A tryptophan in a surface loop was the most distinctive residue of this site on a pyridoxamine 5'-phosphate oxidase N-terminal domain-containing protein from unclassified Acidobacteriota. The starting design was a 68-residue minibinder. All structures and outcomes were computed, so a prediction rather than an experiment settled each comparison.

Target sequence: MSVRLKPILPDELFNLMNGEHLDQLLNRVVFLITVDEGGWPYAAILSYLEVIAPDRSSIRLAPWTNSTTTANLRRNGSVTLLVVDEGLAYYIQGTATELRRELEGFPGMAKIEVRIESILQDNALDYEGAARITTGIRFENPQRDAADIERGRRVLAALRQ

Starting binder: GLLFGPDGQEAMANLMEELLEKFGENPSDEEYEEIAEIMQEYFPFFKFSAAIAERLFNEFLEEKRRRQ

Predicted complex (target, then binder):
Amino acid sequence: MSVRLKPILPDELFNLMNGEHLDQLLNRVVFLITVDEGGWPYAAILSYLEVIAPDRSSIRLAPWTNSTTTANLRRNGSVTLLVVDEGLAYYIQGTATELRRELEGFPGMAKIEVRIESILQDNALDYEGAARITTGIRFENPQRDAADIERGRRVLAALRQ
Amino acid sequence: GLLFGPDGQEAMANLMEELLEKFGENPSDEEYEEIAEIMQEYFPFFKFSAAIAERLFNEFLEEKRRRQ
Repeated sequence: MSVRLKPILPDELFNLMNGEHLDQLLNRVVFLITVDEGGWPYAAILSYLEVIAPDRSSIRLAPWTNSTTTANLRRNGSVTLLVVDEGLAYYIQGTATELRRELEGFPGMAKIEVRIESILQDNALDYEGAARITTGIRFENPQRDAADIERGRRVLAALRQ
Repeated sequence: GLLFGPDGQEAMANLMEELLEKFGENPSDEEYEEIAEIMQEYFPFFKFSAAIAERLFNEFLEEKRRRQ
């Protein structure tokens, strides 16, 4: 069963997206769904190095500026973010606007702001026998080093400005 | 991001067209160092050496020639 929340990030989501726990999130994903030219849902996968909530009412993204996902957002700002992980199932709907075509210091990335319109929480049932998500998607980046992580922190800082 | 995916492949192809216009089809070894730095700036979560840049650029050129 799913629950519709106010369009305000609850603590659980905000803590994933406020940049303060990044070391624990480096190998986790956020799914981004946009509307393509044909009206089809178009999926992309982002990391938490490209997603930050500057407050509880908005989320900022750094997708590739010359990509179908970003072109979709420019044409039709309707977007859904899926945050699905251990004990988590959130579907965040919002309206995207492009704040900058090139994120400051990162010419290959756009700066996109999503104003949150609704949040649907699935897997929130608090009764015996309810289905639960036991794990999320994890990826490995064996060549990532401290410099790469620092670059990611600079992406998030640029998104916050 | 995490995956290059279709978005990343498209963004890379667009950059390769810009690099082709700027450097031509036969960049020098020194120019491949510059190309790698440009690629690193555009794709900050990936690692690009001059050797990787050369391989990717040549693959792009080969694919472009096949389409013509």

The binder's first helix lay by target Trp64 and Asn66 to Thr69, its second helix met target Pro107, and the following loop reached target Met109 and Arg151. Every swap was made in the binder, and each variant was built on and compared with the current lead, initially the starting design.

## Variant 1: positions 10, 14, 41 and 52

The swaps were Glu10 to Pro, Asn14 to Ser, Glu41 to Leu and Ile52 to Leu. Glu10 had hydrogen-bonded to target Thr68, Asn14 to target Asn66, and Glu41 had touched target Pro107; Ile52 had no consistent contact. Predicted binding was weaker, and no reliable complex emerged. Proline may have disrupted the first helix, though it was not tested alone.

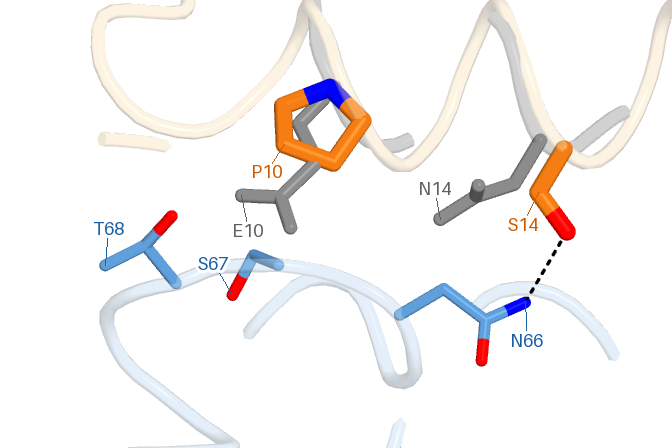
Glu10 to Pro and Asn14 to Ser near target Asn66, Ser67 and Thr68, with old side chains gray, new ones orange and target residues blue. Dashes in these pictures mark polar contacts in a single prediction; the text counts only contacts that most of the models share.

## Variant 2: position 46

Phe46, a loop residue resting against target Trp64, was changed to His. Predicted binding was essentially unchanged. The histidine left Trp64 and only grazed target Asn141, suggesting that the aromatic contact had contributed little.

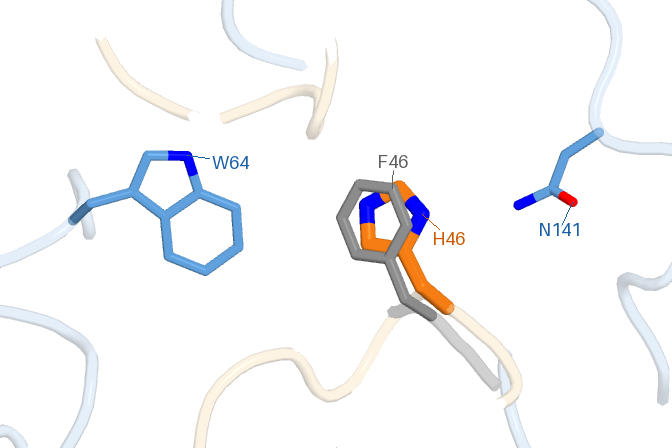
Phe46 to His, with target Trp64 and Asn141.

## Variant 3: position 41

Glu41 to Leu altered a second-helix residue lying against target Pro107. Predicted affinity increased, and this became the current lead. Leucine kept the same partner, and its hydrocarbon side chain probably suited the nonpolar proline ring better than a carboxylate had.

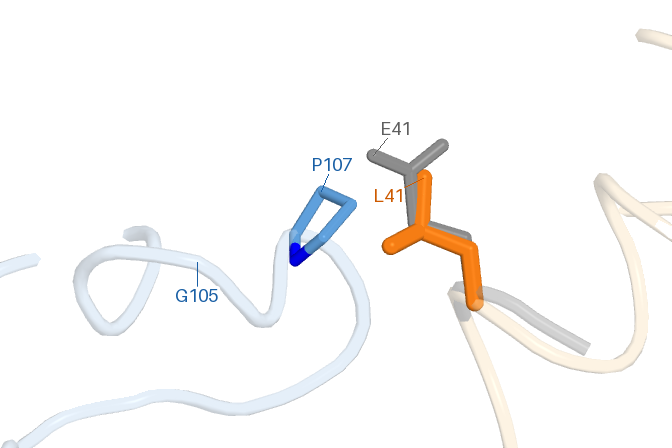
Glu41 to Leu beside target Gly105 and Pro107.

## Variant 4: position 46

Phe46 to Asn replaced the ring next to target Trp64 with a small amide. The swap was predicted to be neutral and was not kept. Asparagine brushed target Asn141, Asp148 and Arg151. Binder Leu3 now met Trp64 and the backbone of binder Phe45 bonded to Asn141, perhaps offsetting the lost packing.

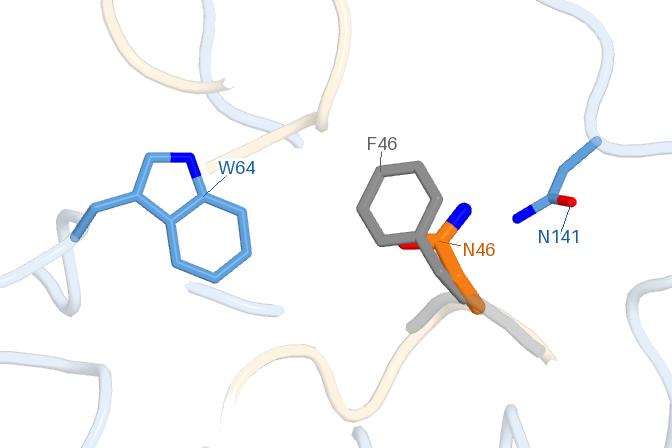
Phe46 to Asn, shown with target Trp64 and Asn141.

## Variant 5: position 7

Asp7, in the first helix, was changed to Gln. It had hydrogen-bonded to target Tyr42 and Thr69 and rested on target Ser67. Computed binding went down. Glutamine still bonded to Thr69 but merely packed against target Tyr42 and Trp64, while binder Asn14 lost its bond to target Asn66. A short, charged hydrogen-bond acceptor probably fitted this polar spot better.

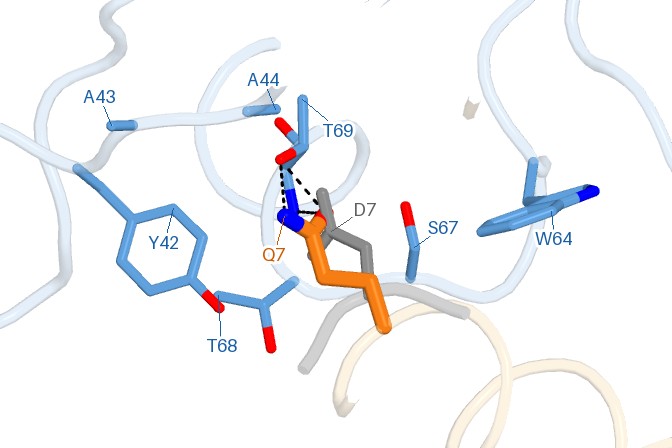
Asp7 to Gln among target Tyr42, Trp64, Ser67, Thr68 and Thr69.

## Variant 6: positions 11, 41, 43 and 44

This variant combined Ala11 to Leu, Leu41 to Ile, Phe43 to Tyr and Pro44 to Ala. Ala11 and Phe43 had touched target Trp64, Leu41 target Pro107, and Pro44 target Phe106, Met109 and Arg151. Predicted binding was much weaker, and the binder could not be placed with confidence. Crowding at position 11 or a loosened loop at 44 were plausible causes.

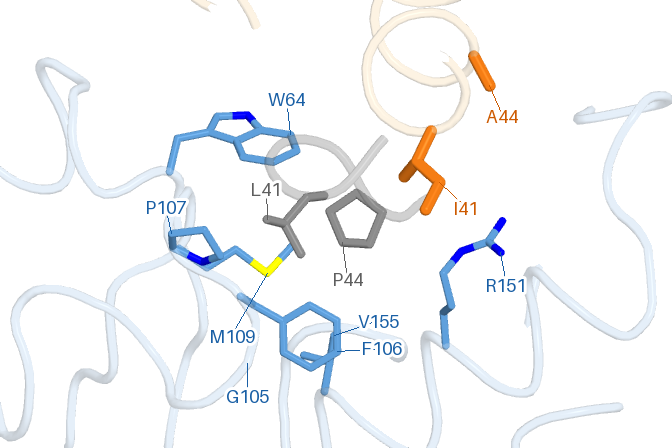
Pro44 to Ala and Leu41 to Ile, laid onto the earlier design's pose near target Phe106, Pro107, Met109 and Arg151.

## Variant 7: position 6

Pro6 to Val changed a first-helix residue that only skimmed target Tyr42. Predicted affinity decreased. Valine made the same faint contact, but binder Asp7, Glu10 and Pro44 each lost some packing. Proline often suits the opening turn of a helix, so it may have helped position its neighbours.

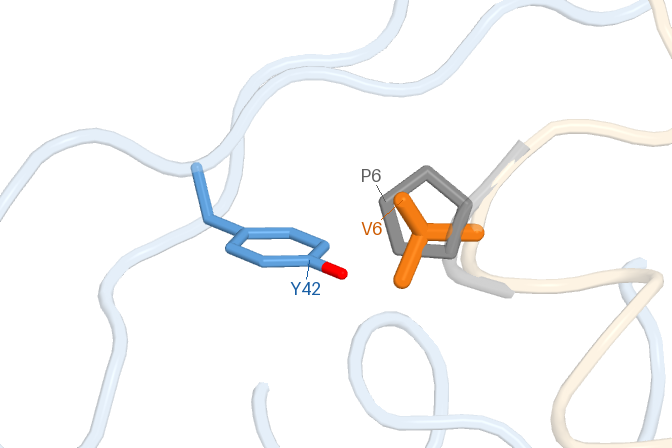
Pro6 to Val next to target Tyr42.

## Variant 8: position 46

Phe46 to Asp put an acid in place of the ring touching target Trp64. Computed binding stayed about level, and the current lead stood. Aspartate hydrogen-bonded to target Asn141, apparently an even trade for the aromatic contact.

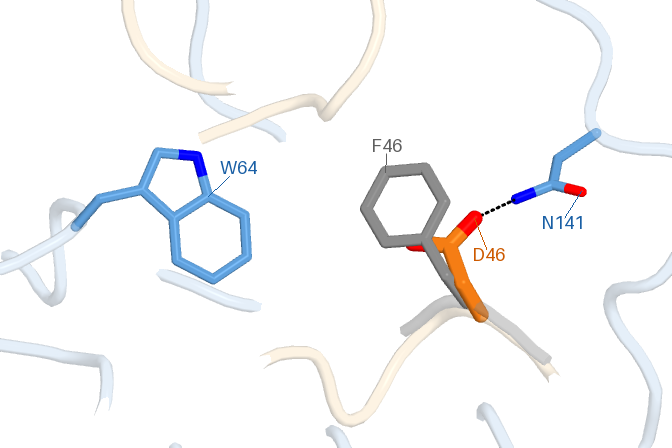
Phe46 to Asp, with target Trp64 and Asn141.

## Variant 9: positions 3, 18, 41 and 44

Leu3 to Ala, Glu18 to Lys, Leu41 to Asn and Pro44 to Gly came together. Leu3 and Glu18 had little contact, whereas Leu41 covered target Pro107 and Pro44 met target Phe106, Met109 and Arg151. The set was predicted to be strongly deleterious, yielding no dependable pose. Lost nonpolar surface and a floppier loop may both have contributed.

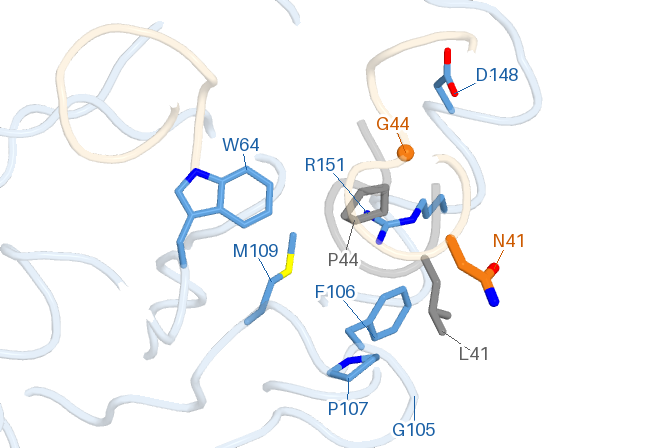
Pro44 to Gly and Leu41 to Asn near target Phe106, Pro107, Met109 and Arg151.

## Variant 10: positions 1, 7, 42 and 44

The swaps were Gly1 to Gln, Asp7 to Tyr, Tyr42 to Trp and Pro44 to Met. Gly1 had grazed target Trp64 and its surroundings, Asp7 had bonded to target Tyr42 and Thr69, binder Tyr42 had covered target Pro107 and Gly108, and Pro44 had adjoined target Met109. Computed binding fell sharply, and the binder's placement became uncertain. All four residues grew, so crowding was possible, but no single cause could be assigned.

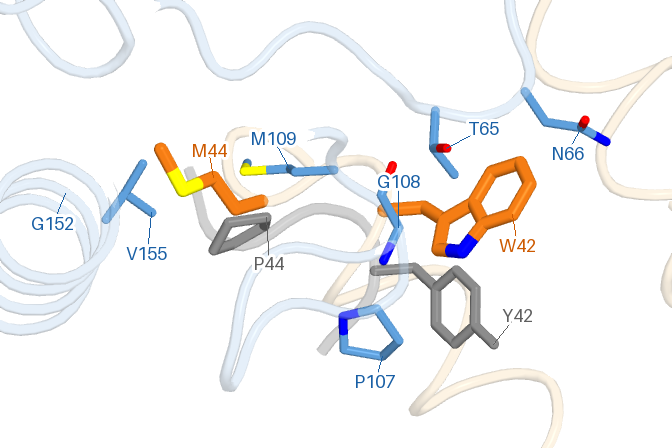
Pro44 to Met and binder Tyr42 to Trp near target Asn66, Pro107, Gly108 and Met109.

## Variant 11: positions 42, 43, 46 and 47

Tyr42 to His, Phe43 to Met, Phe46 to Asn and Lys47 to Pro remodelled the end of the second helix and its loop. Binder Tyr42 had lain on target Pro107 and Gly108, and both phenylalanines on target Trp64. Lys47 had formed salt bridges with target Asp145 and Asp148 while close to the like charge of target Arg151.

Predicted binding was improved, and all four swaps entered the current lead. His42 and Met43 kept their predecessors' partners, Asn46 hydrogen-bonded to target Asn141, Pro47 met target Gln143, and binder Phe4 reached target Phe139. Proline may have stiffened the loop and relieved repulsion, but the comparison could not apportion credit.

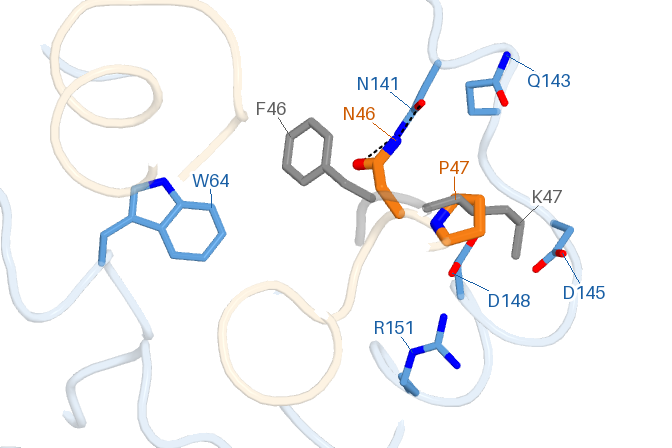
Lys47 to Pro and Phe46 to Asn, with target Trp64, Asn141, Gln143, Asp145, Asp148 and Arg151.

## Variant 12: position 43

Met43 to Phe restored the original residue against target Trp64. Predicted binding was reduced. Phenylalanine still touched the tryptophan, but binder Phe4 lost target Phe139 and binder Asn46 lost its bond to target Asn141. Methionine therefore mattered in this setting, perhaps because its flexible chain let the surrounding residues settle.

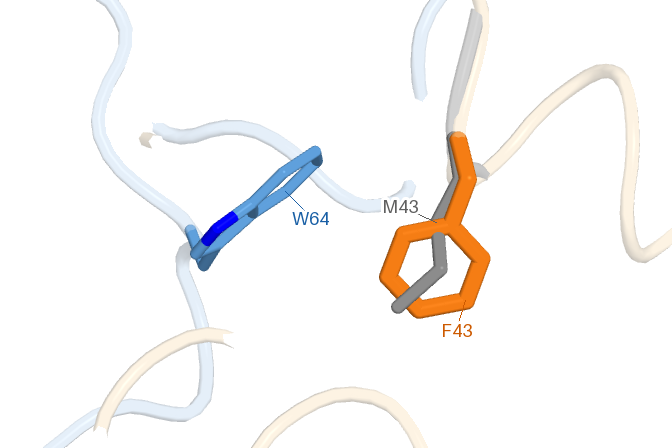
Met43 to Phe against target Trp64.

## Variant 13: position 7

Asp7 to Arg reversed the charge of the residue bonded to target Tyr42 and Thr69. Predicted affinity decreased greatly, and no trustworthy complex was obtained. Arginine is long and donates hydrogen bonds, so it probably could not replace a compact acceptor, in keeping with the glutamine result.

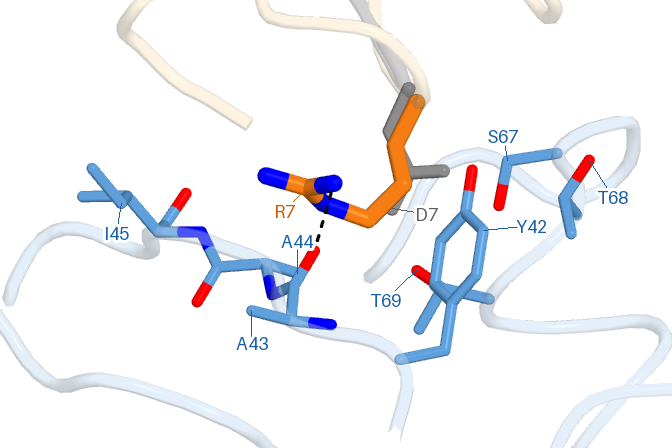
Asp7 to Arg near target Tyr42, Ser67, Thr68 and Thr69.

## Variant 14: position 14

Asn14 to Ala removed a first-helix amide that had hydrogen-bonded to the backbone of target Asn66. Computed binding went up, making this the current lead. Alanine still touched Asn66, binder Ala11 gained a backbone-to-backbone bond with it, and binder Phe4 reached target Ile45, although Asp7 lost its bond to target Tyr42. Asparagine is a poor helix former, and replacing it may have let the helix seat better.

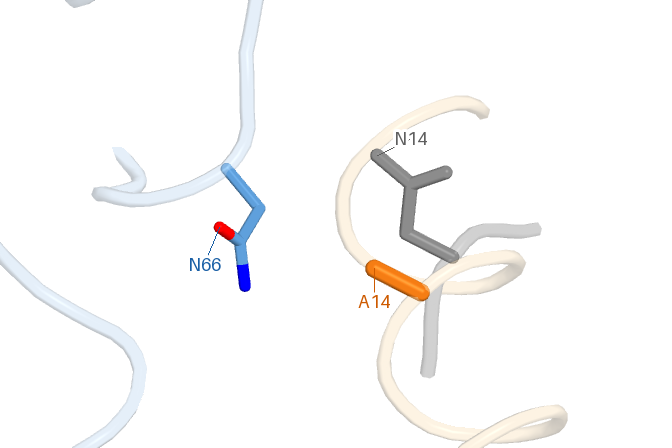
Asn14 to Ala beside target Asn66.

## Variant 15: positions 4, 41, 42 and 45

This variant carried Phe4 to Leu, Leu41 to Lys, His42 to Asp and Phe45 to Trp. Phe4 had contacted target Ile45 and Phe139, and Leu41 and His42 target Pro107. Phe45 had occupied a pocket of target Leu49, Glu50, Met109, Gly152 and Val155.

Predicted binding was far weaker. Trp45 stayed in the pocket and hydrogen-bonded to target Glu50, and Lys41 still met Pro107, but Leu4 and Asp42 made only glancing contacts. Thinner packing at those positions, or strain from the larger ring, could have outweighed the new bond.

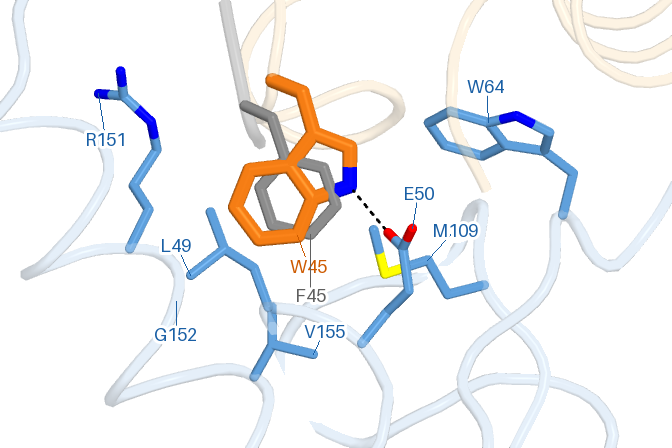
Phe45 to Trp among target Leu49, Glu50, Trp64, Met109, Arg151, Gly152 and Val155.

## Variant 16: position 11

Ala11 to Val enlarged a first-helix residue that touched target Trp64 and shared a backbone bond with target Asn66. The swap was predicted to be highly deleterious. Valine contacted Trp64 and target Ser67, but the Asn66 bond vanished, as did the bonds from binder Asp7 to the backbone of target Thr68 and Thr69. The branched side chain probably pushed the helix out of place.

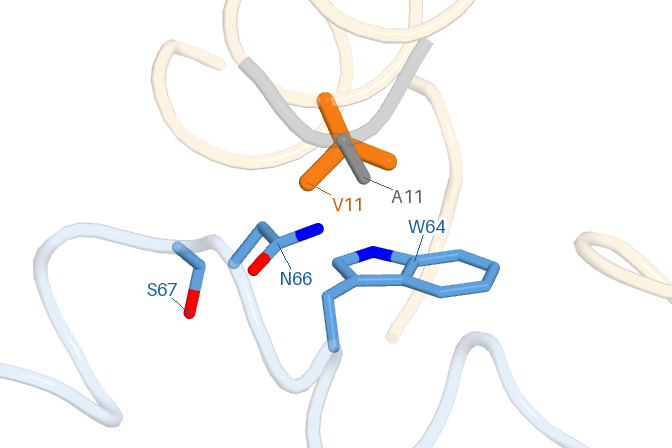
Ala11 to Val, with target Trp64, Asn66 and Ser67.

## Variant 17: positions 4, 11, 41 and 45

Phe4 to Ser, Ala11 to Lys, Leu41 to Gln and Phe45 to Asn made four nonpolar residues polar. They had touched, respectively, target Ile45 and Phe139, Trp64, Pro107, and the Leu49 pocket. Computed binding dropped steeply, with no credible placement. Too little hydrophobic contact probably remained, though the individual costs were unknown.

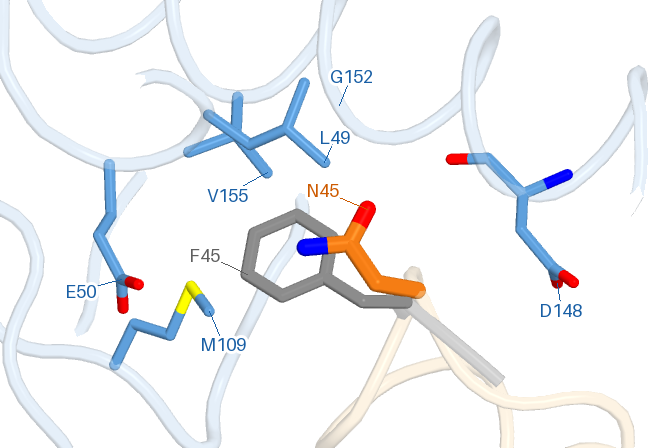
Phe45 to Asn, laid onto the earlier design's pose near target Leu49, Glu50, Met109, Gly152 and Val155.

## Variant 18: position 14

Ala14, resting on target Asn66, was changed to Tyr. Predicted affinity hardly moved, so alanine stayed. Tyrosine also lay against Asn66, while binder Asp7, Glu10 and Ala11 each lost a contact. The position evidently had room for a ring, whose added surface may have balanced those losses.

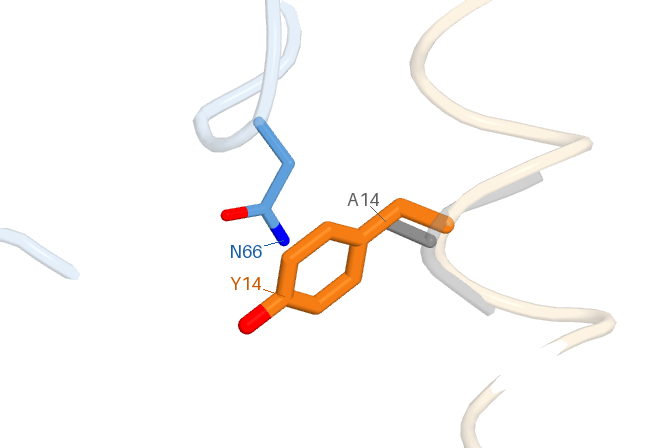
Ala14 to Tyr beside target Asn66.

## Variant 19: positions 2, 4, 10 and 40

The swaps were Leu2 to Gln, Phe4 to Ile, Glu10 to Met and Gln40 to Met. Leu2 had touched target Trp64, Phe4 target Ile45 and Phe139, and Gln40 target Arg151, while Glu10 had hydrogen-bonded to target Thr68.

Predicted binding was greatly reduced. Gln2 bonded to target Ser47 and Met40 kept Arg151, but Ile4 made no lasting contact, Met10 gave up the Thr68 bonds, and binder Leu41 left target Pro107. These losses probably added up.

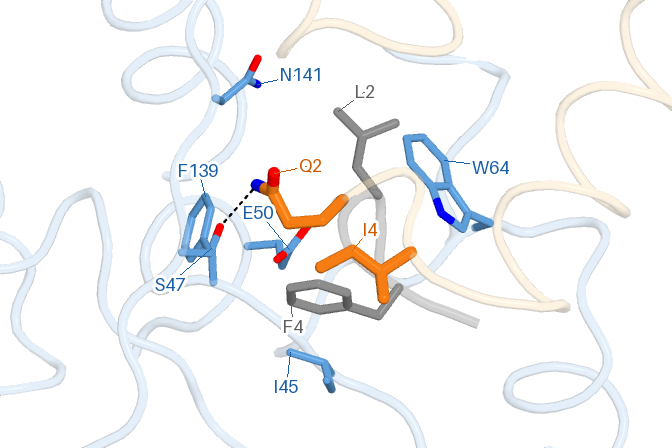
Leu2 to Gln and Phe4 to Ile near target Ile45, Ser47, Trp64 and Phe139.

## What the predictions favored

The best design was variant 14, with a confidently modelled interface and far stronger predicted binding than the start. It carried Asn14 to Ala, Glu41 to Leu, Tyr42 to His, Phe43 to Met, Phe46 to Asn and Lys47 to Pro.

Final binder: GLLFGPDGQEAMAALMEELLEKFGENPSDEEYEEIAEIMQLHMPFNPFSAAIAERLFNEFLEEKRRRQ

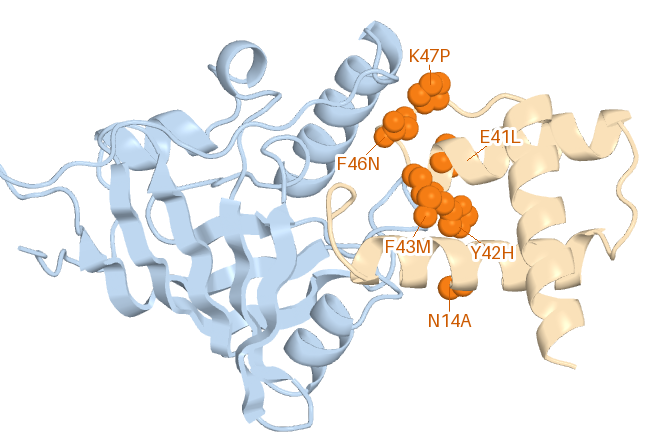
The final complex, with the target pale blue, the binder pale orange and side chains that differed from the start as orange spheres.

In the first helix, the predictions favored a short acid at binder position 7 for target Thr68 and Thr69, proline just before it, and a small alanine at 11 beside target Trp64. Position 14 accepted alanine or tyrosine and needed no side-chain hydrogen bond. Further along, they favored leucine over glutamate at 41 against target Pro107, and flexible methionine over phenylalanine at 43 against Trp64. Position 46 tolerated aromatic, polar and acidic residues, and the salt bridges at 47 were dispensable when the loop was remodelled.

Binder Phe4 on target Ile45 and Phe139, Glu10 on target Thr68, Pro44 by target Met109 and Arg151, and Phe45 in the target's Leu49 pocket also carried the modelled interface. Every variant that changed them lost predicted affinity, though always alongside other swaps, so the case for keeping them was less direct. The clearest things to avoid were a longer or positive side chain at binder position 7 and added bulk at 11.